# Recognizing the loops of a glutamine amidotransferase domain

The site on this glutamine amidotransferase domain-containing protein posed a problem of mixed chemistry. Built largely from loops, it set nonpolar side chains among hydroxyls, charges and exposed backbone, so a binder had to cover the former without stranding the latter. All structures and outcomes here were computed by a predictive model, not measured in an assay.

Target sequence: MVRPPLIVLVDCGSTKVPALATMLGAAGANCGTVALDEAEAHAFRSCDGVVISGGPRLFTAEPTLIDCFTFIDDLSMPTLGICLGHQAIALRHGAEAHLGPVRRTPEPVTLWGSHPLLQGLERETVFSQDHCEGVSLPTDFQRLGSSEHYEVEIMAGRRKPLHGVQFHPEISGEAGRRLLDNFVAIVRQTSSSR

Starting minibinder, 81 residues: GLTFAQQLARLDPARRRTFLRNVRNRGEERADDPEFAGIARRLADVVEKGVDRPLTAAEKREVNELYRLFVEKVREHRPVN

Predicted starting complex, target first:
Amino acid sequence: MVRPPLIVLVDCGSTKVPALATMLGAAGANCGTVALDEAEAHAFRSCDGVVISGGPRLFTAEPTLIDCFTFIDDLSMPTLGICLGHQAIALRHGAEAHLGPVRRTPEPVTLWGSHPLLQGLERETVFSQDHCEGVSLPTDFQRLGSSEHYEVEIMAGRRKPLHGVQFHPEISGEAGRRLLDNFVAIVRQTSSSR
Amino acid sequence: GLTFAQQLARLDPARRRTFLRNVRNRGEERADDPEFAGIARRLADVVEKGVDRPLTAAEKREVNELYRLFVEKVREHRPVN
């Protein structure tokens, strides 16, 4: 019997964290939550994957916020950053944050290329947005999705198993559920090969 | 924890310039909120004074209050997380 993968969810203050944890559980993960200010190396010992939530704080408004995310530098397991977490991964890898148009609606995202995270999603897929900041594509990352208003909607590391989405899969219905299922599958496949 | 004035004093020049640009852009983007646009403008002005010399005690108190108001208004403008 295959044991459920252990995923650590870093809670960055989003009101959507309970829904996110529930959906990860429904995807077959054993999900444990850690507050951002407790996200240090020991919190990730023995976990199979990491999810970094959204939150109310803004990188363009808080010049030292990125210093809360130094733990990203040492992650070796599959990781998915959502909204704020997506931006944090990008910023830790040399990208820049910028203020952009406020997006608070379901919007089409154009998917690029082929990646396990995108399995079963249409080339044009609607996801729910809730943000006003975007990031440039960091060095050694592949852009997997874009929208009319934000060039980097989905990204994946070329060498590290780091993934980011600017939208909120946890409130994006079937498409969001599919993306989270795909991430848990990546986590499961990686942990079973050890 | 550090106050904003203390954080600012430790911020490298590139991050300071990026923060200044971001504050000014936010003020311009929300010109429809004149109170916020005024806060953003004054915050950027006081931060810029600290580029060439240390801020005075009065300026440190002012920048701390302006930053608190700026973050509060920014969060009001973005009702989600």
């Amino acid at each position: 019997m295959v044991r459920p993968p252990l995923i650590v969810l870093v809670d960055c203050g989003s009101t959507k964290v309970p829904a996110l944890a529930t959906m990860l559980g429904a995807a077959g993960a054993n999900c444990g939550t850690v507050a951002l200010d407790e996200a240090e190396a020991h919190a990730f010992r023995s976990c199979d994957g990491v999810v970094i939530s959204g939150g109310p704080r803004l990188f363009t408004a808080e010049p030292t916020l990125i210093d809360c995310f130094t733990f990203i530098d040492d992650l070796s397991m599959p990781t998915l950053g959502i909204c704020l977490g997506h931006q944090a991964i990008a910023l830790r890898h040399g990208a820049e944050a910028h203020l952009g148009p406020v997006r608070r609606t379901p919007e089409p995202v154009t998917l690029w290329g082929s990646h396990p995270l995108l399995q079963g999603l249409e080339r044009e897929t609607v996801f729910s947005q809730d943000h006003c900041e975007g990031v440039s594509l960091p060095t050694d990352f592949q852009r997997l999705g874009s929208s009319e208003h934000y060039e980097v909607e989905i990204m994946a590391g070329r060498r590290k198993p780091l993934h980011g989405v600017q939208f909120h899969p946890e409130i994006s219905g079937e498409a969001g559920r599919r993306l989270l299922d795909n991430f848990v599958a990546i986590v499961r496949q990686t942990s079973s090969s050890r | 924890g550090l106050t904003f004035a203390q954080q600012l004093a430790r911020l490298d020049p590139a991050r300071r310039r990026t923060f200044l640009r971001n504050v000014r852009n936010r003020g311009e983007e929300r010109a429809d909120d004149p109170e916020f646009a005024g806060i953003a403008r004054r915050l950027a002005d006081v931060v810029e004074k600290g580029v060439d010399r240390p801020l005075t005690a009065a300026e440190k108190r002012e920048v701390n209050e302006l930053y608190r108001l700026f973050v509060e208004k920014v969060r009001e403008h973005r009702p989600v997380n």

Residues belong to the binder unless marked as the target's. At the start, helices 1, 2 and 4 gathered around target T60 to D67, while the C-terminal tail ran past target C132, R104 and D130 to S14 and T15. Each candidate was made from, and compared with, the best design so far, called the working design.

## The tail and the helical face

R78F was predicted to bind the target better. Arginine had rested against target C132 alone, whereas phenylalanine also reached target L99 and V102, and N81 gained a backbone hydrogen bond to target G55. This nonpolar patch probably suited a ring better than a charged group. The change was kept.

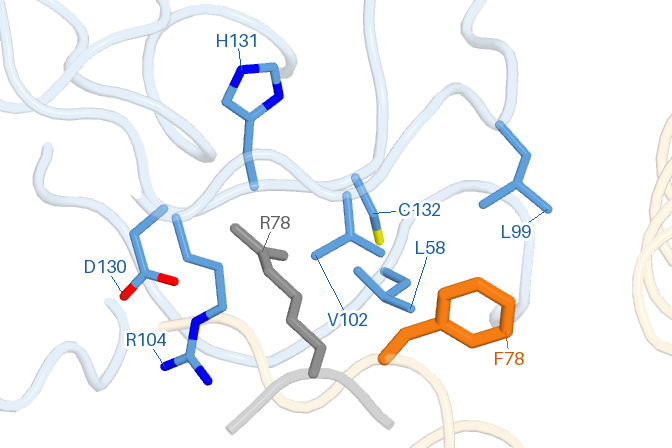
R78F, with the old side chain in gray, the new in orange and target residues, including L99, V102 and C132, in blue. Throughout, dashed lines are the polar contacts of just the one model drawn; the text goes by what most predictions agree on, which may be fewer bonds.

For R15L/F70L, the predicted outcome was a large loss of affinity. R15 in helix 2 had formed a salt bridge with target D67 and a hydrogen bond to the target's P63 backbone, while F70 in helix 4 had lain against target A61. The candidate could not be placed reliably, and neither change could be blamed individually. Both were dropped.

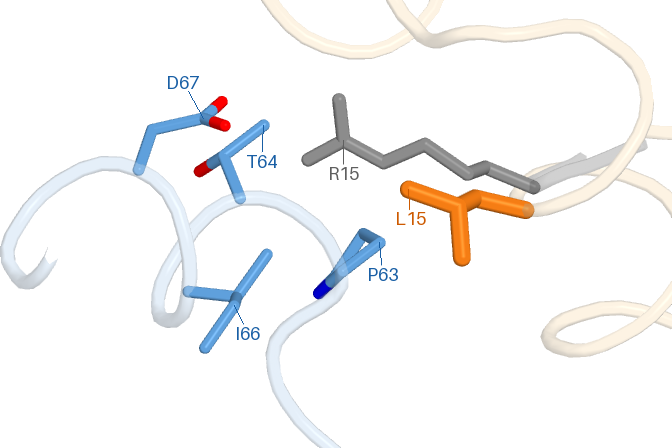
R15L, overlaid on the earlier design's pose, near target P63 and D67.

With F78Y, modelled association was favored over the working design. Tyrosine retained the contacts with target L99, V102 and C132 and added target L58, while V80 gained contact with target R104. No hydrogen bond appeared for the hydroxyl, so its benefit may have been extra reach. Y78 was carried forward.

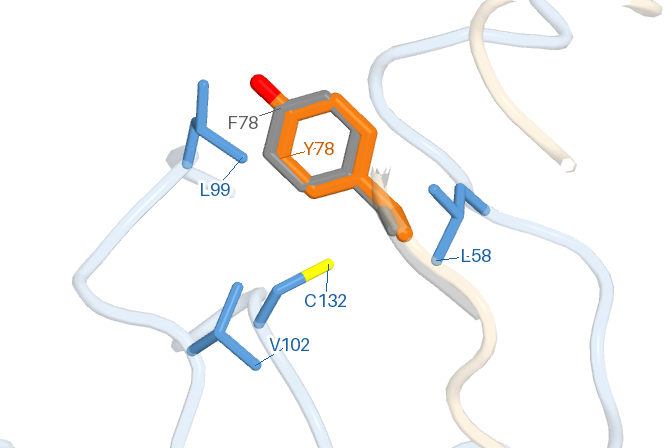
F78Y among target L58, L99, V102 and C132.

F70M made a looser binder in the prediction and was set aside. Methionine only grazed target A61, where the ring had packed. Although V74 picked up target L58, R26 lost its salt bridge to target E133 and V80 parted from target R104. The rigid ring may have braced the surrounding interface better than a flexible chain.

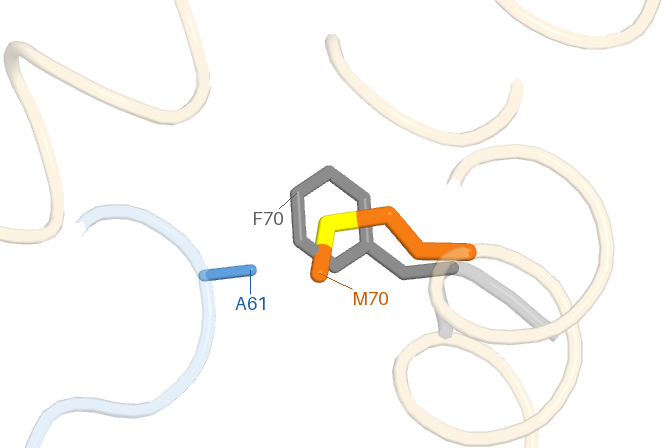
F70M beside target A61.

Per the model, L11G/V80W greatly lowered affinity and was rejected. Loop residue L11 had leaned on target P63, and V80 had sat among target R104, D130, H131 and C132. Glycine removed a side chain and tryptophan may have crowded the tail, but without a dependable bound structure the cause stayed open.

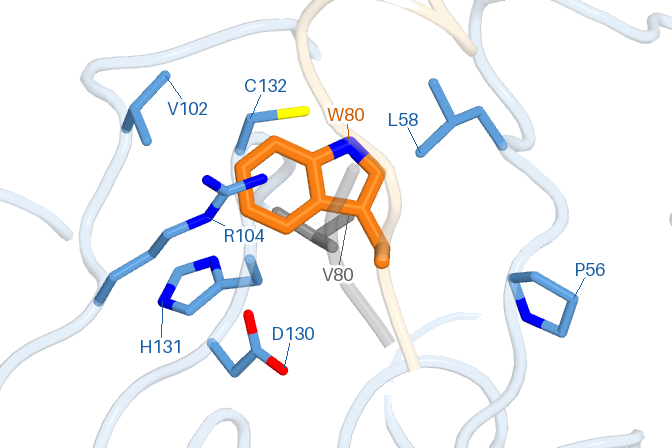
V80W near target R104, D130, H131 and C132.

## The tip of the tail

Given N81R, the binder was expected to bind far worse, so asparagine stayed. N81 had nestled against target S14 and T15 and hydrogen-bonded to both. Arginine kept only a backbone hydrogen bond to target D130, and V80 lost target R104. The long, positive side chain apparently could not fit this compact polar site.

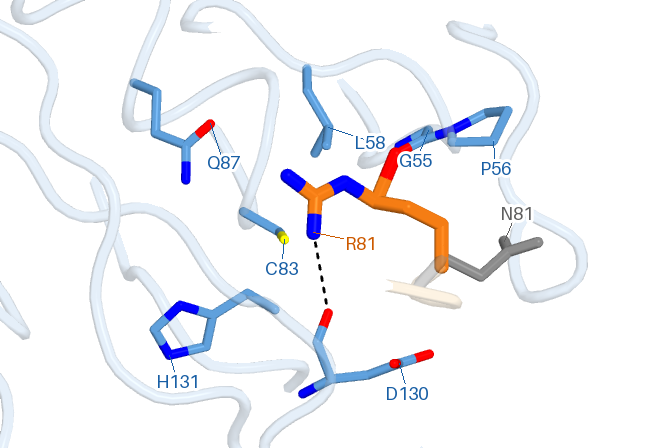
N81R near target G55, P56, D130 and H131.

The prediction for V80M was a loss of affinity, and valine was retained. Methionine still met target R104, H131 and C132 but no longer target D130, and neighboring N81 lost packing and a hydrogen bond at target S14. A longer, unbranched chain may have nudged the terminus out of place.

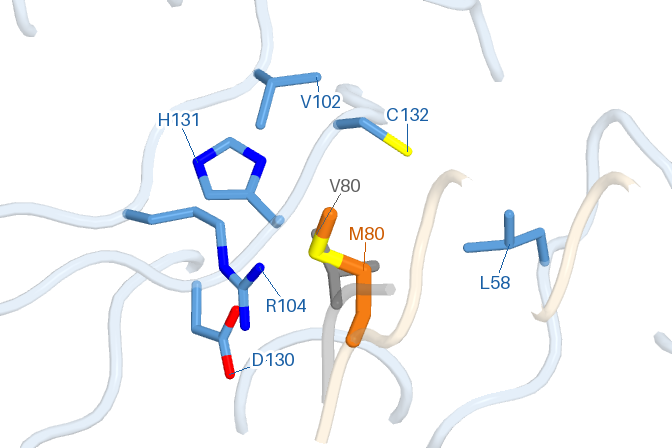
V80M among target R104, D130, H131 and C132.

## The first two helices and the chain ends

For F4L/R26Y, computed association was strongly favored over the working design. In helix 1, L4 contacted target P63 as phenylalanine had. In helix 2, Y26 gave up the salt bridge to target E133 but preserved the hydrogen bond to target T60 and the contact with target L99, and it added packing against target T60 and A61. Q7 and L11 engaged the target's P63–T64 segment more fully, while F70 drew away from target A61 and V80 from target R104.

Tyrosine's pairing of a flat ring with a hydroxyl plausibly suited this partly polar surface, but the contributions of the two changes could not be separated. Both entered the working design.

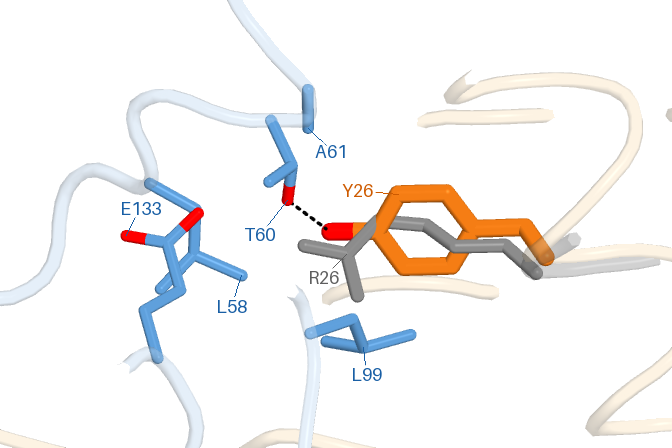
R26Y among target T60, A61, L99 and E133.

N81Q was predicted to make the binder neither tighter nor looser and was not adopted. Glutamine gave up some contacts with target S14 and T15, yet kept its backbone hydrogen bonds, still bonded to the target's T15 backbone and added a backbone bond to target G55. A slightly longer amide seemed to fit.

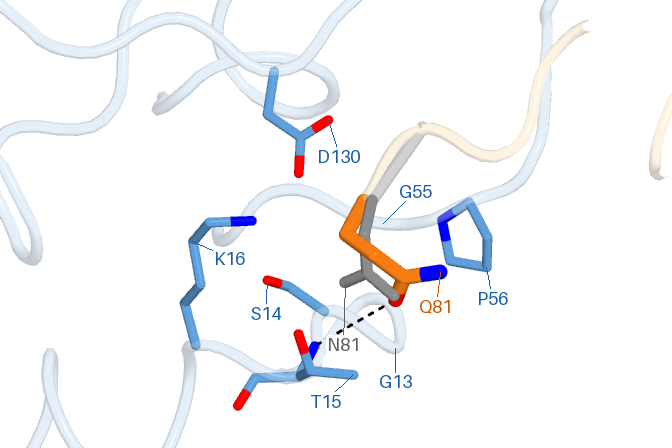
N81Q near target S14, T15, G55 and D130.

According to the model, L2E/R10K did not alter affinity, and it was left behind. Position 2 only brushed target T64 with either side chain, and position 10 had no lasting partner as arginine or lysine. Both appeared peripheral, although Q7 lost its hydrogen bond to the target's T64 backbone.

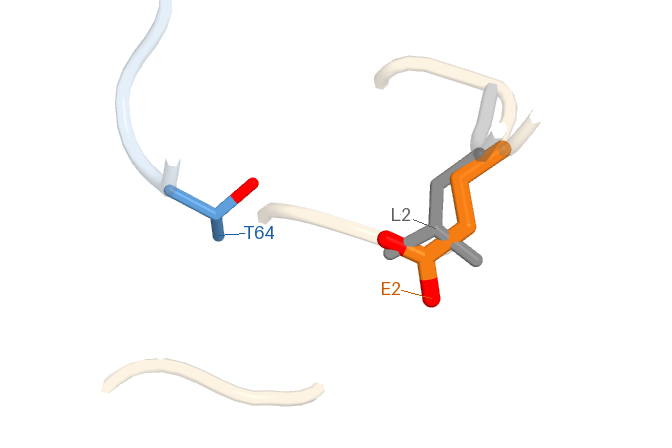
L2E beside target T64.

With E29M, the binder was expected to bind no differently, so glutamate remained. This helix 2 residue had scarcely reached target L99. Methionine settled against target L99 and G100, and V80 gained target V102. The contacts did not explain why the added packing brought no benefit.

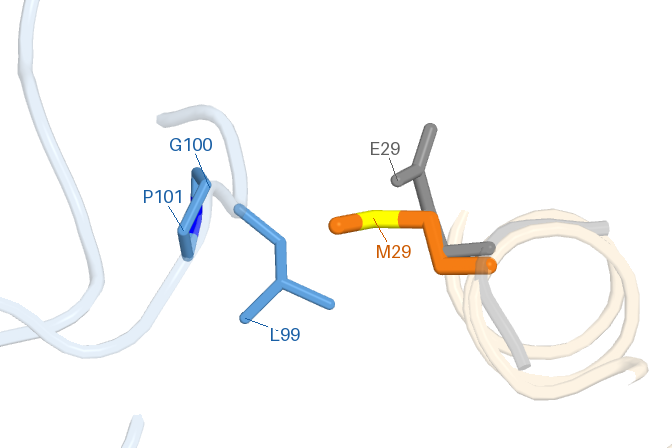
E29M near target L99, G100 and P101.

For F19L, also in helix 2, the predicted outcome was unchanged affinity. Phenylalanine had spanned target A61 and P63, whereas leucine touched only the proline, suggesting that a smaller nonpolar group sufficed. The working design kept F19.

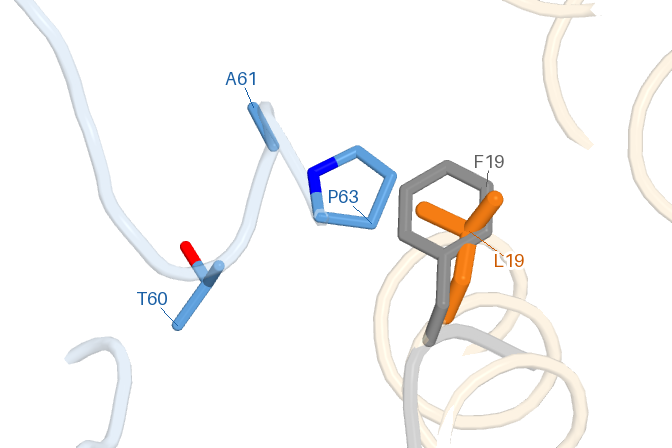
F19L beside target T60, A61 and P63.

Modelled association for N22Y/N81D was on par with the working design, and neither change was kept. Tyrosine lay against target T60 as asparagine had. D81 preserved the terminal hydrogen bonds and added a salt bridge to target K16, but brought its negative charge close to target D130. Elsewhere, F70 and V80 gained packing while L11 lost target P63.

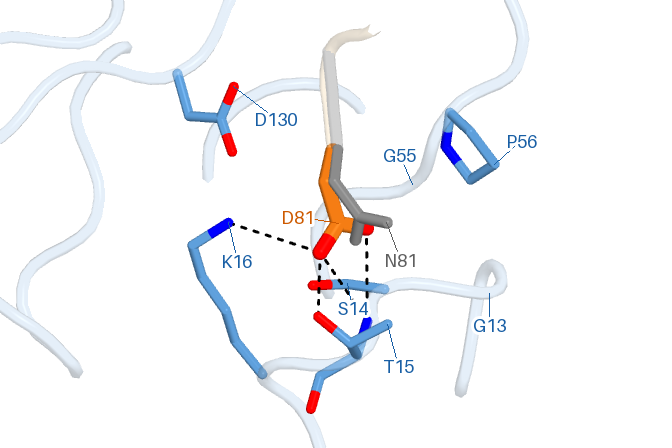
N81D among target S14, T15, K16 and D130.

R15N left the binder neither tighter nor looser in the prediction and was passed over. Asparagine found no consistent partner, giving up both the salt bridge to target D67 and the hydrogen bond to the target's P63 backbone. These interactions appeared dispensable here, perhaps because water could replace them.

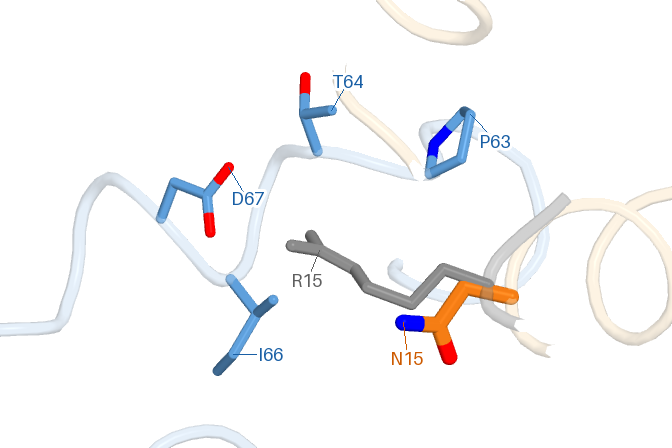
R15N near target P63, T64, I66 and D67.

Per the model, N81D alone probably did not alter affinity, and N81 stayed. Aspartate again held target S14 and T15 and added a backbone bond to target G55. Its attraction to target K16 may have been offset by repulsion from target D130.

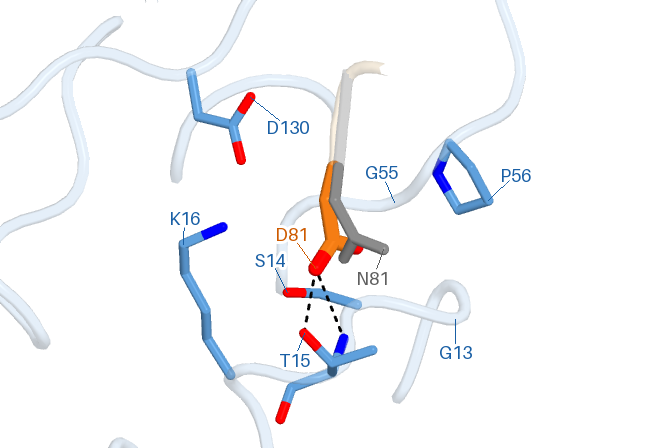
N81D with target S14, T15, K16, G55 and D130.

Given Q7N, the binder was predicted to bind about as before, and the change was not taken up. The shorter amide kept packing and a hydrogen bond at target T64 but no longer reached that residue's backbone or target P63. L11 also lost the proline, while F70 and V74 closed on target A61, possibly compensating.

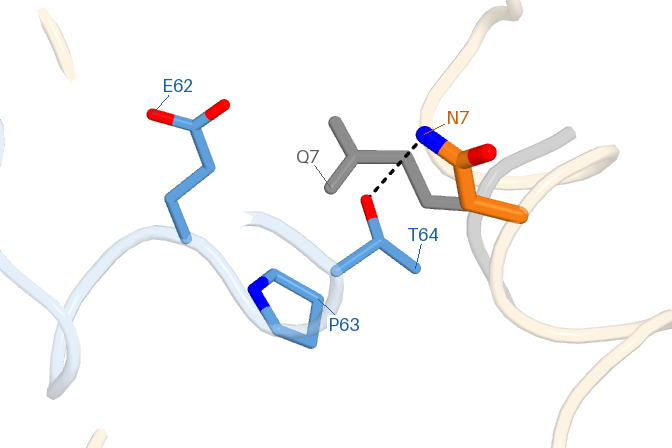
Q7N beside target E62, P63 and T64.

## The base of the tail and the flanking helices

For F70R/Y78A, the predicted outcome was a large loss of affinity, and it was discarded. Alanine retained target C132 but uncovered target L99 and V102. Position 70, already only skimming target A61, made just glancing contacts as arginine, and Y26 lost its hold on target T60 and A61. Removing the tail's ring plausibly hurt, though the new charge could also have contributed.

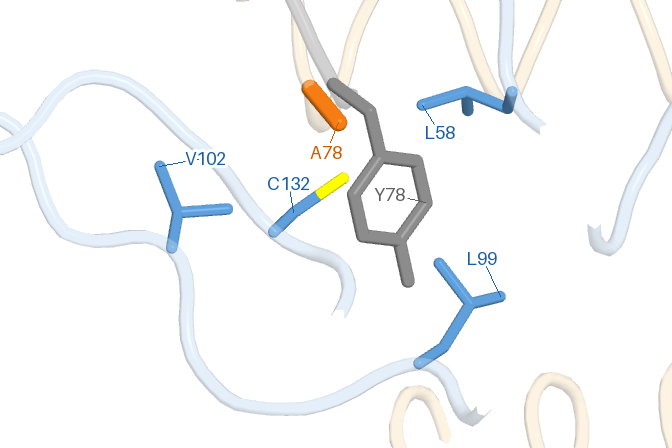
Y78A near target L58, L99, V102 and C132.

With L4Q/Y78F, computed association was disfavored relative to the working design, which therefore stood. Polar Q4 left target P63, and Q7 lost much of its contact with target P63 and T64, although L8 reached the proline. F78 met the same target residues as Y78. The contacts pointed to helix 1, but tyrosine had earlier outranked phenylalanine at position 78, so both changes may have mattered.

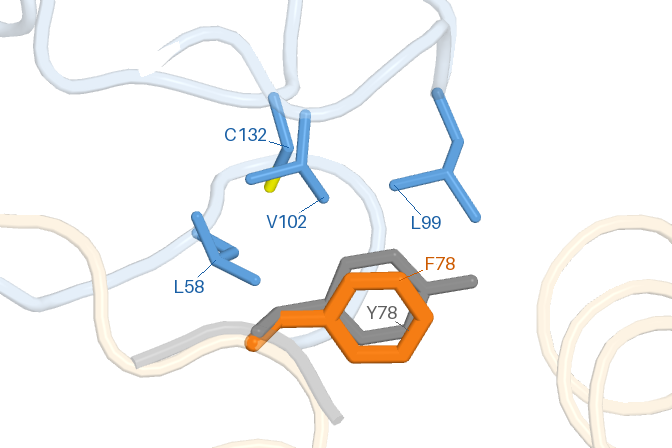
Y78F among target L58, L99, V102 and C132.

## The whole interface

The best design overall carried F4L/R26Y/R78Y and was predicted to bind far better than the start, in a confidently modelled complex.

Final sequence: GLTLAQQLARLDPARRRTFLRNVRNYGEERADDPEFAGIARRLADVVEKGVDRPLTAAEKREVNELYRLFVEKVREHYPVN

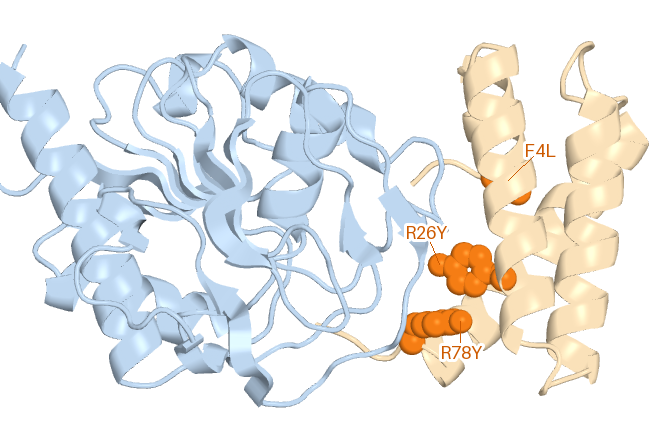
The final complex, with the target in pale blue, the binder in pale orange and side chains that differ from the start as orange spheres.

In the tail, the predictions favored an aromatic ring at position 78, preferably tyrosine, over target L99, V102 and C132. They also favored compact valine at 80 and an amide or aspartate at 81 to hydrogen-bond with target S14 and T15. On the helices, they favored leucine at 4 against target P63 together with tyrosine at 26 across target T60, A61 and L99, and phenylalanine over methionine at 70. Positions 2, 7, 10, 15, 19, 22 and 29 each tolerated a replacement, and salt bridges were a poor guide to predicted affinity. The predictions argued against longer side chains at 80, arginine at 81, and paired changes that stripped nonpolar bulk from positions 4, 11, 70 or 78.